# Shaping a minibinder for a peroxiredoxin

The target was a thioredoxin-dependent peroxiredoxin from Alphaproteobacteria, an enzyme that reduces peroxides.

Target sequence: MPETGEIAPDFTLPRDDGPPLTLSDQRGQRVVLFFYPRDATAGCTAQARGFSERLDAFTALGTQVWGISRDSLASHARFREKHALRVPLLSDAQEPAENGVCALYGVWREKKLYGRVHMGILRSTFLIGADGRIAASWTGVRVPGHVDAVYDAIADTR

Starting 70-residue minibinder: QFTIRDFLRLFIEEFADQLRDFAERLRAAAKDGGPKGLVEELRSFAEEFRRWFPDQLDEFREEFLGDDDQ

Predicted starting complex, target first:
């Protein structure tokens, strides 16, 4: 998992509502990357809506917000339309999971559910500074209050 | 604030939408697809649910129940 102060690993991923996005093209602006387990679960819906509702406030601080999961672009498009989401949704489904961006960021993790083990995305957020370095990270995120915590971390560094 | 009531409402709304969409797809398959189309639609819904529901359940556990194994 990348650490605070390190150059964030670069990537290019397709998005549901435009051309692909490349992280290294965004120098001069902050980028919030939020990795989430699955489109249309209650928590992922609340998180994505929360970032969408606060998007103008993030933009005012020179900050973009991108969602990343292993769902298909078709799934992302339905998720966006259903909930009027305003953040780009990036699909990490192009390569096997172990070779994808979720794995590169160390958030493709083993999870245990009722004695069974499965692989999934550990809900995590990375704040990438305008210089491309990781300024902050949150791992094992619980949804209540998270969007505000990320916003406050950016606002406090002004 | 995102409460357990908010969580359940979003879950119920999403599941109801999945069932509504499934019923619409079944009706179309019954009209145009015959028995093979019906089986394919049942199988597709089961696969979609099998992918979606464990993440939903895991999320509920993480948000509202303790997790000693994470």

Nothing was measured: all structures and binding effects here are model predictions.

The binder set two helices against the target's Arg38–Ala46 stretch. From helix 1, Phe7 and Leu10 covered target Ala42, while Glu14 and Asp17 paired with target Lys82. From helix 2, Trp52 and Asp55 met target Arg38, and Glu59 reached the start of the target helix around Gly43. Below, contact partners are target residues unless stated otherwise.

## 1. Asp55→Phe and Glu59→Leu

Asp55→Phe with Glu59→Leu seemed to diminish predicted affinity sharply. Asp55 had formed a salt bridge with Arg38. Glu59 had paired with Arg123 and hydrogen-bonded to Thr41 and the Ala42–Cys44 backbone. Hydrophobic side chains can do neither job, which may explain why the mutant had no reliable placement.

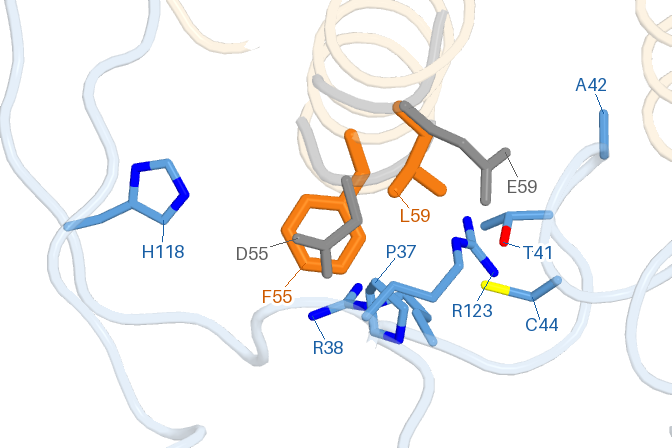
Glu59→Leu and Asp55→Phe near target Arg38, Thr41 and Arg123, with old side chains gray, new ones orange and target residues blue. The close-ups each come from a single predicted structure, whose polar contacts are dashed; some don't hold up in repeat predictions, and the text doesn't count them.

## 2. Phe2→Ile and Glu59→Leu

With Phe2→Ile and Glu59→Leu, modelled binding deteriorated severely. Again, no convincing complex emerged. Losing the Glu59 carboxylate was the shared suspect, though the binder also gave up a ring that had rested on Gly43, Ala46, Val143 and Pro144.

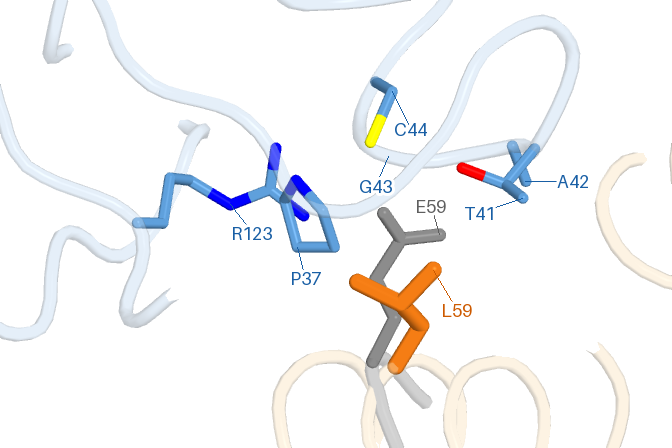
Glu59→Leu beside target Thr41, Gly43, Cys44 and Arg123.

## 3. Arg51→Leu and Glu63→Asp

After Arg51→Leu and Glu63→Asp, predicted affinity was about the same. Leu51 kept a hydrogen bond to Arg38 through its own backbone. The shorter Asp63 still bonded to the Val143 backbone and traded packing on Arg142 for Pro144. The starting sequence remained the working design.

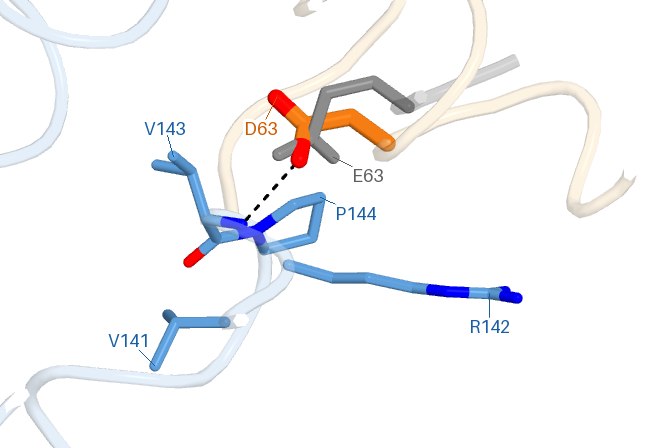
Glu63→Asp beside target Arg142, Val143 and Pro144.

## 4. Gln56→Ile and Asp69→Gly

Computationally, the binder carrying Gln56→Ile and Asp69→Gly bound less favorably than the working design. Ile56 still touched Thr41 but lacked glutamine's bond to the Ala42 backbone, and binder Trp52 slipped off Thr41. A branched side chain may fit poorly here, although the contacts did not settle the cause. Neither residue at 69 held the target steadily.

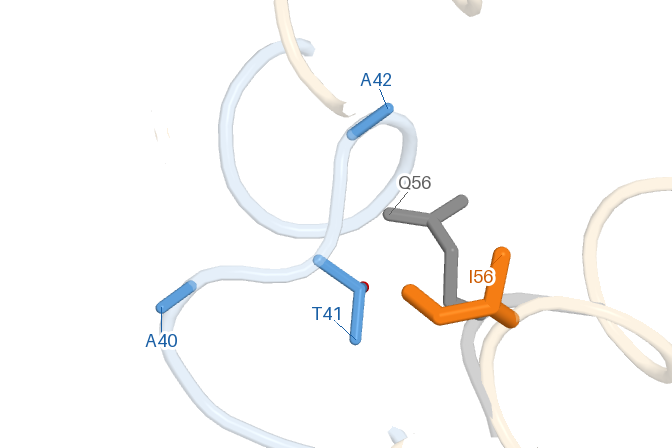
Gln56→Ile near target Ala40, Thr41 and Ala42.

## 5. Glu14→Asn and Asp69→Pro

Glu14→Asn with Asp69→Pro was predicted to be an affinity-enhancing change. Asn14 gave up the Lys82 salt bridge but hydrogen-bonded to Thr45, His83 and the Ala40 backbone. A short amide that both donates and accepts bonds plausibly suits this polar niche. Pro69 added packing on Gly140, so either substitution could have helped. Both entered the working design.

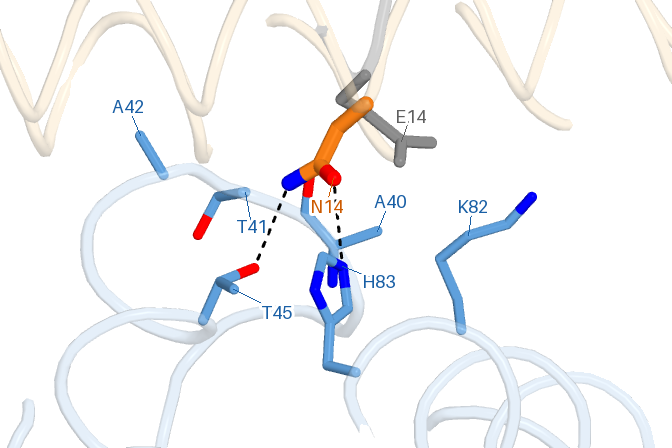
Glu14→Asn among target Ala40, Thr45, Lys82 and His83.

## 6. Asn14→Asp and Gln18→Tyr

For Asn14→Asp with Gln18→Tyr, computed binding was far lower. The model could not dock this mutant with confidence. Aspartate matches asparagine in size but lacks its hydrogen-bond donor, perhaps upsetting the network with Ala40, Thr45 and His83. Alternatively, tyrosine may have crowded a spot where Gln18 only grazed Ala40.

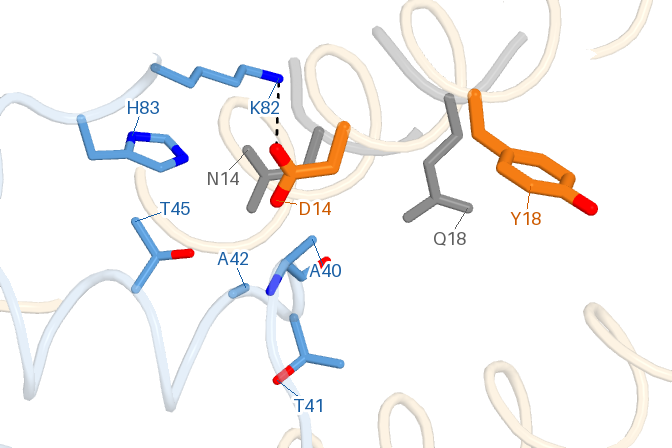
Asn14→Asp and Gln18→Tyr near target Ala40, Thr45 and His83.

## 7. Arg51→Lys and Trp52→Phe

Arg51→Lys with Trp52→Phe seemed to weaken predicted affinity greatly. Trp52 had lain across Arg38, Ala40 and Thr41 and bonded to the backbone of Asp39 and Ala40. Phe52, smaller and without the indole NH, kept only Thr41. Lys51 touched Arg38 but lost the backbone bond. Since position 51 had tolerated leucine, removing tryptophan was the likelier cause.

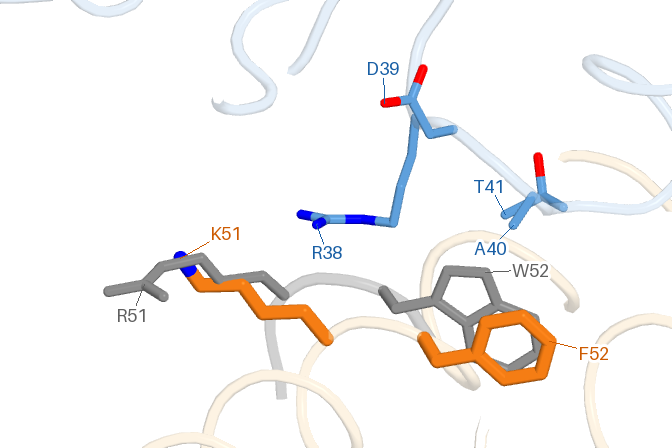
Trp52→Phe and Arg51→Lys along target Arg38, Asp39, Ala40 and Thr41.

## 8. Gln56→His and Glu59→Gln

For the Gln56→His, Glu59→Gln mutant, binding probably deteriorated in the model. His56 preserved the bond to the Ala42 backbone. Gln59 still bonded to Thr41 and Gly43 but lost Ala42, Cys44 and the Arg123 salt bridge. Backbone NH groups at the start of a helix welcome negative charge, so a neutral amide was likely a poor stand-in.

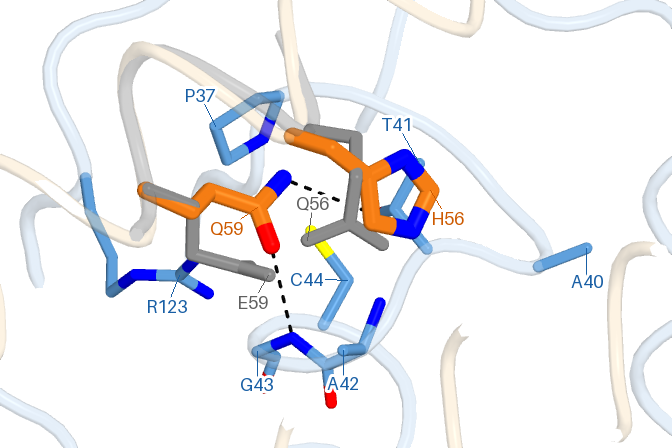
Glu59→Gln and Gln56→His near target Thr41, Ala42, Gly43, Cys44 and Arg123.

## 9. Phe7→Ile and Leu57→Ala

After Phe7→Ile and Leu57→Ala, expected affinity was much lower. Position 7 moved from Ala42 and Gly43 to Val143 and Pro144, while Ala57 lost leucine's hold on Leu113 and Tyr114. Binder Asn14 also let go of Thr45 and His83, suggesting that the smaller side chains had let helix 1 shift.

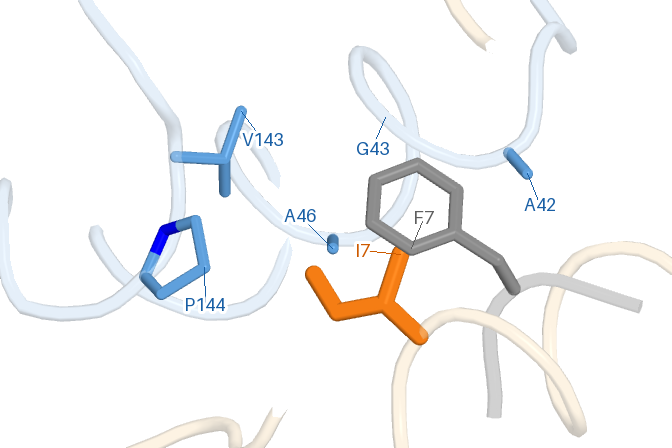
Phe7→Ile near target Ala42, Gly43, Val143 and Pro144.

## 10. Pro54→Arg and Asp58→Val

Computationally, the binder carrying Pro54→Arg and Asp58→Val bound more favorably than the working design. Arg54 kept proline's contact with His118 and reached Leu113, despite approaching the like-charged Arg38. Val58 exchanged a hydrogen bond to His118 for packing on Leu113, and binder Glu62 gained a salt bridge with Lys111. Better nonpolar cover, or removing a proline from helix 2, may have helped. Both substitutions were kept.

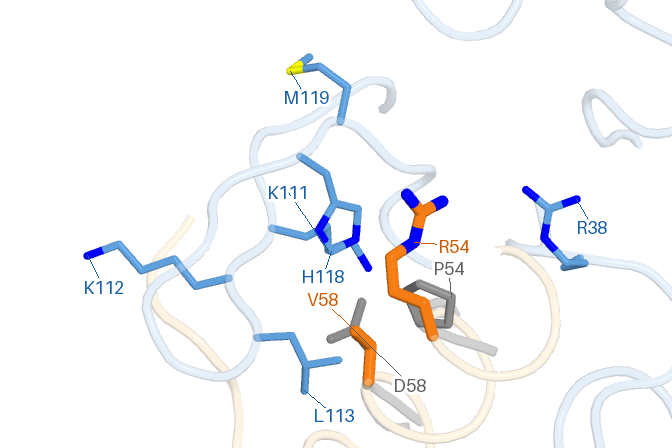
Pro54→Arg and Asp58→Val near target Arg38, Leu113 and His118.

## 11. Phe7→Trp and Leu10→Ile

In the modelled complex, Phe7→Trp with Leu10→Ile was affinity-neutral. The larger ring still rested on Ala42, and Ile10 kept Ala42 and Thr45 while losing Ala46. This patch apparently accepted similar hydrophobic shapes. The working design stayed unchanged.

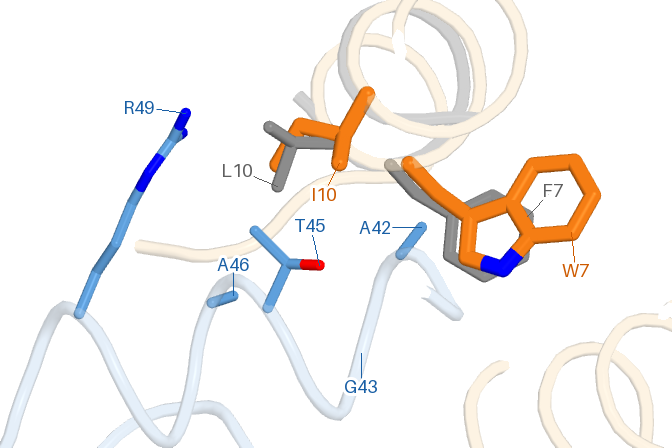
Leu10→Ile and Phe7→Trp near target Ala42, Thr45 and Ala46.

## 12. Arg61→Phe and Gln70→Leu

For Arg61→Phe with Gln70→Leu, predicted binding was steady. Phe61 replaced a bond to the Lys112 backbone with packing on Leu113 and Tyr114, possibly an even trade. Position 70 only brushed the target in either form. Neither substitution was kept.

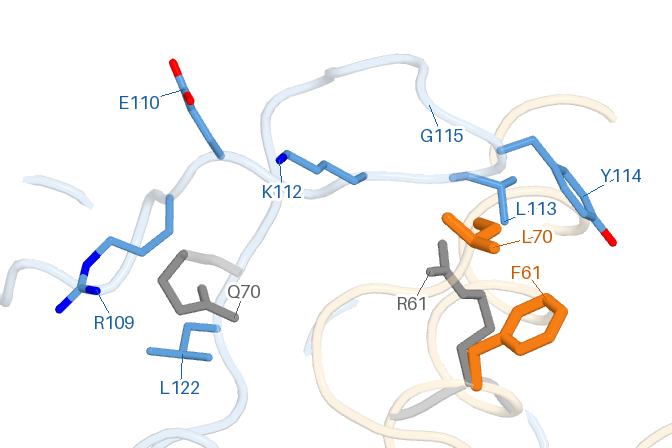
Arg61→Phe and Gln70→Leu near target Lys112, Leu113 and Tyr114.

## 13. Arg51→Leu and Glu63→Asp

Retried in the newer working design, Arg51→Leu with Glu63→Asp seemed to leave computed affinity intact. Leu51 engaged Arg38 more closely than arginine had, and Asp63 again kept the Val143 backbone bond. Binder residues 54 and 61 lost contacts with Leu113 and Lys112, perhaps offsetting any gain. The pair was set aside.

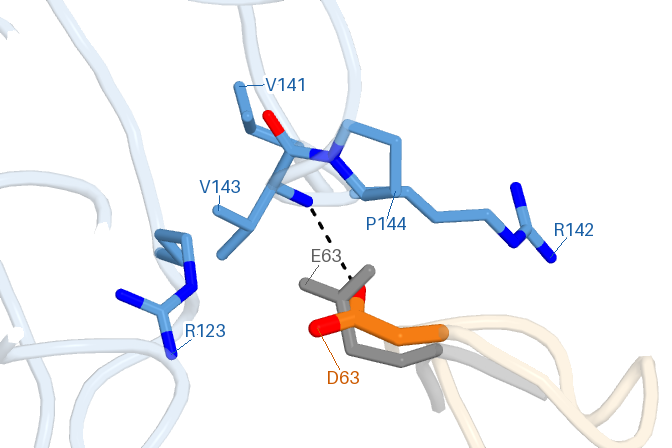
Glu63→Asp near target Arg123, Arg142, Val143 and Pro144.

## 14. Asp17→Ser and Ala23→Val

For the Asp17→Ser, Ala23→Val mutant, modelled binding probably persisted unchanged. Ser17 stayed against Lys82 and hydrogen-bonded to it, suggesting that a small polar residue sufficed there. Position 23 made no lasting target contact either way. Neither was carried forward.

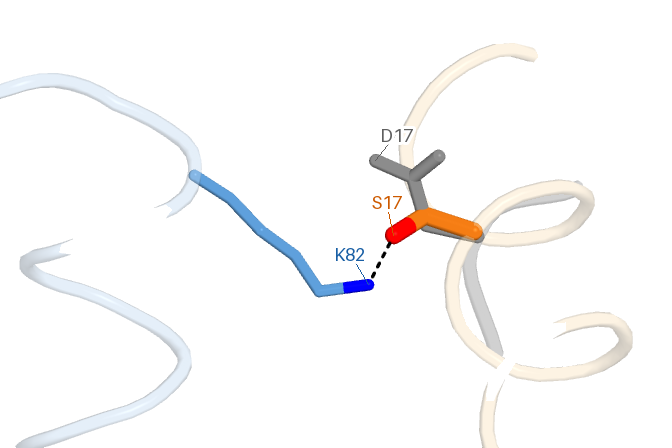
Asp17→Ser beside target Lys82.

## 15. Glu59→Arg and Asp67→Glu

After Glu59→Arg and Asp67→Glu, predicted affinity was drastically lower. No trustworthy binding mode was found. Asp67 had only skimmed Arg142, so the likelier problem was a long, positive side chain at 59, facing Arg123 and the backbone NH groups that had held glutamate.

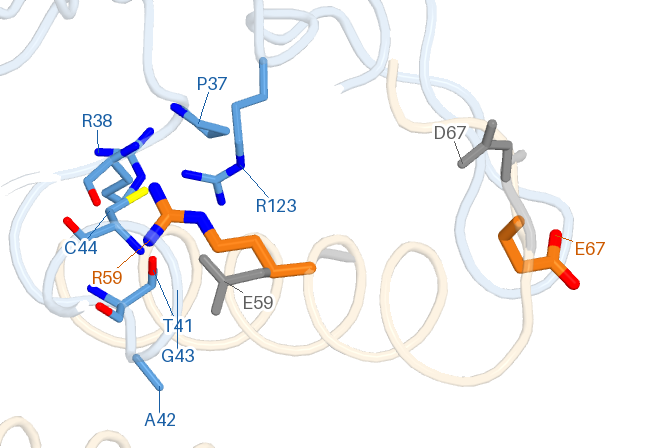
Glu59→Arg and Asp67→Glu, laid onto the earlier design's pose, near target Thr41, Gly43, Cys44 and Arg123.

## 16. Glu59→Phe and Asp68→Leu

Computationally, the binder carrying Glu59→Phe and Asp68→Leu bound less well than the working design. Phe59 lay against Gly43 and Val143, but glutamate's polar bonds vanished, and binder Phe2 lost Gly43 and Pro144. Position 68 stayed out of steady contact. The ring's packing may have softened the loss without replacing the carboxylate.

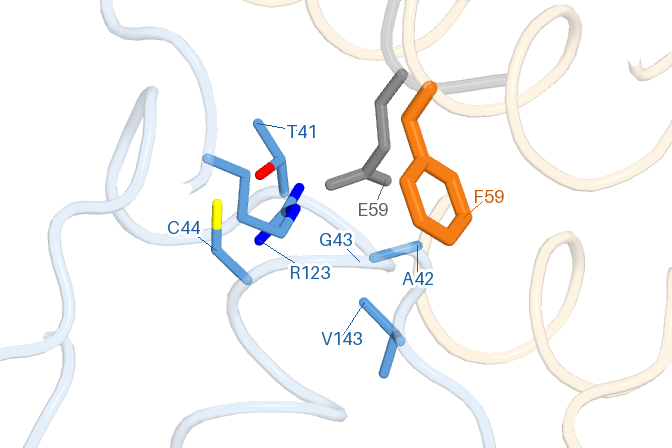
Glu59→Phe near target Gly43, Arg123 and Val143.

## 17. Arg25→Asp and Gln56→Ser

Arg25→Asp with Gln56→Ser enhanced affinity in the predicted complex. Arg25 had made no stable target contact, whereas Asp25 formed a salt bridge with Arg78, as did nearby binder Asp21. Ser56 dropped the Ala42 backbone bond and hardly reached Thr41, so that bond was dispensable here. Charge matching on helix 1 plausibly drove the gain, though it was not tested alone. Both substitutions were kept.

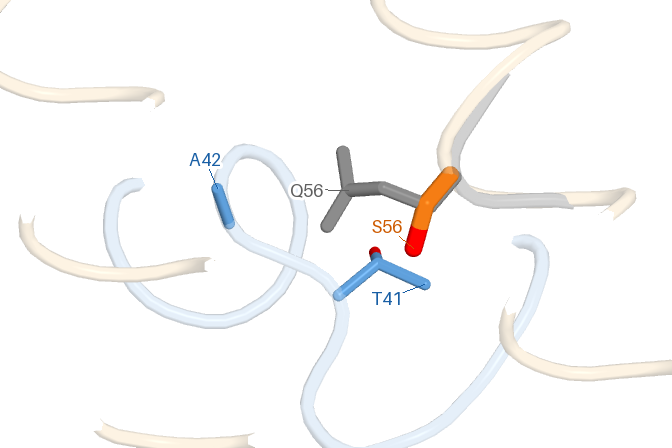
Gln56→Ser beside target Thr41 and Ala42.

## What this target wants

The best design combined Glu14→Asn, Arg25→Asp, Pro54→Arg, Gln56→Ser, Asp58→Val and Asp69→Pro. Its interface was modelled with confidence, and its predicted binding was far better than the starting design's.

Final sequence: QFTIRDFLRLFIENFADQLRDFAEDLRAAAKDGGPKGLVEELRSFAEEFRRWFRDSLVEFREEFLGDDPQ

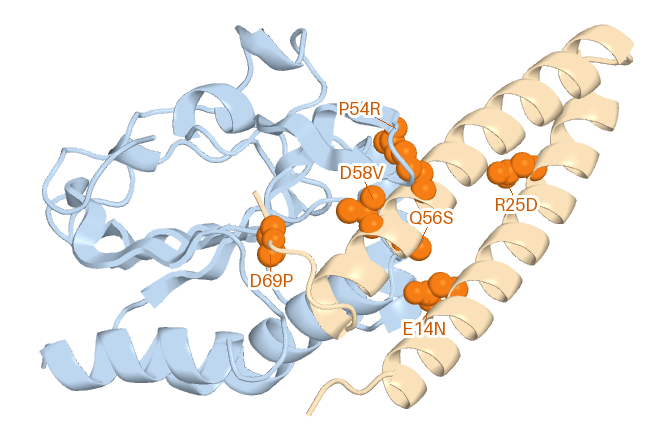
The final complex, with the target pale blue, the binder pale orange and side chains that differ from the start as orange spheres.

The predictions favor glutamate at binder position 59, facing target Arg123 and the Ala42–Cys44 backbone. Every mutant that replaced it fared worse, though each carried a second substitution. They also favor Trp52 along target Arg38–Thr41, and Asn14 between target Ala40, Thr45 and His83.

Around these anchors, the preferred designs put aromatic rings at binder positions 2 and 7 and an aliphatic residue at 10, covering target Ala42 and its neighbors. Hydrophobic residues at 57 and 58 covered target Leu113. Binder acids met the basic rim: Asp21 and Asp25 at Arg78, Asp55 at Arg38 and Glu62 at Lys111. Binder positions 17, 51, 61 and 63 looked more forgiving.

The predictions argue against neutral or positive residues at 59 and against shrinking Trp52. They also discourage trimming 7 and 57 together, or pairing Asp14 with a bulky residue at 18.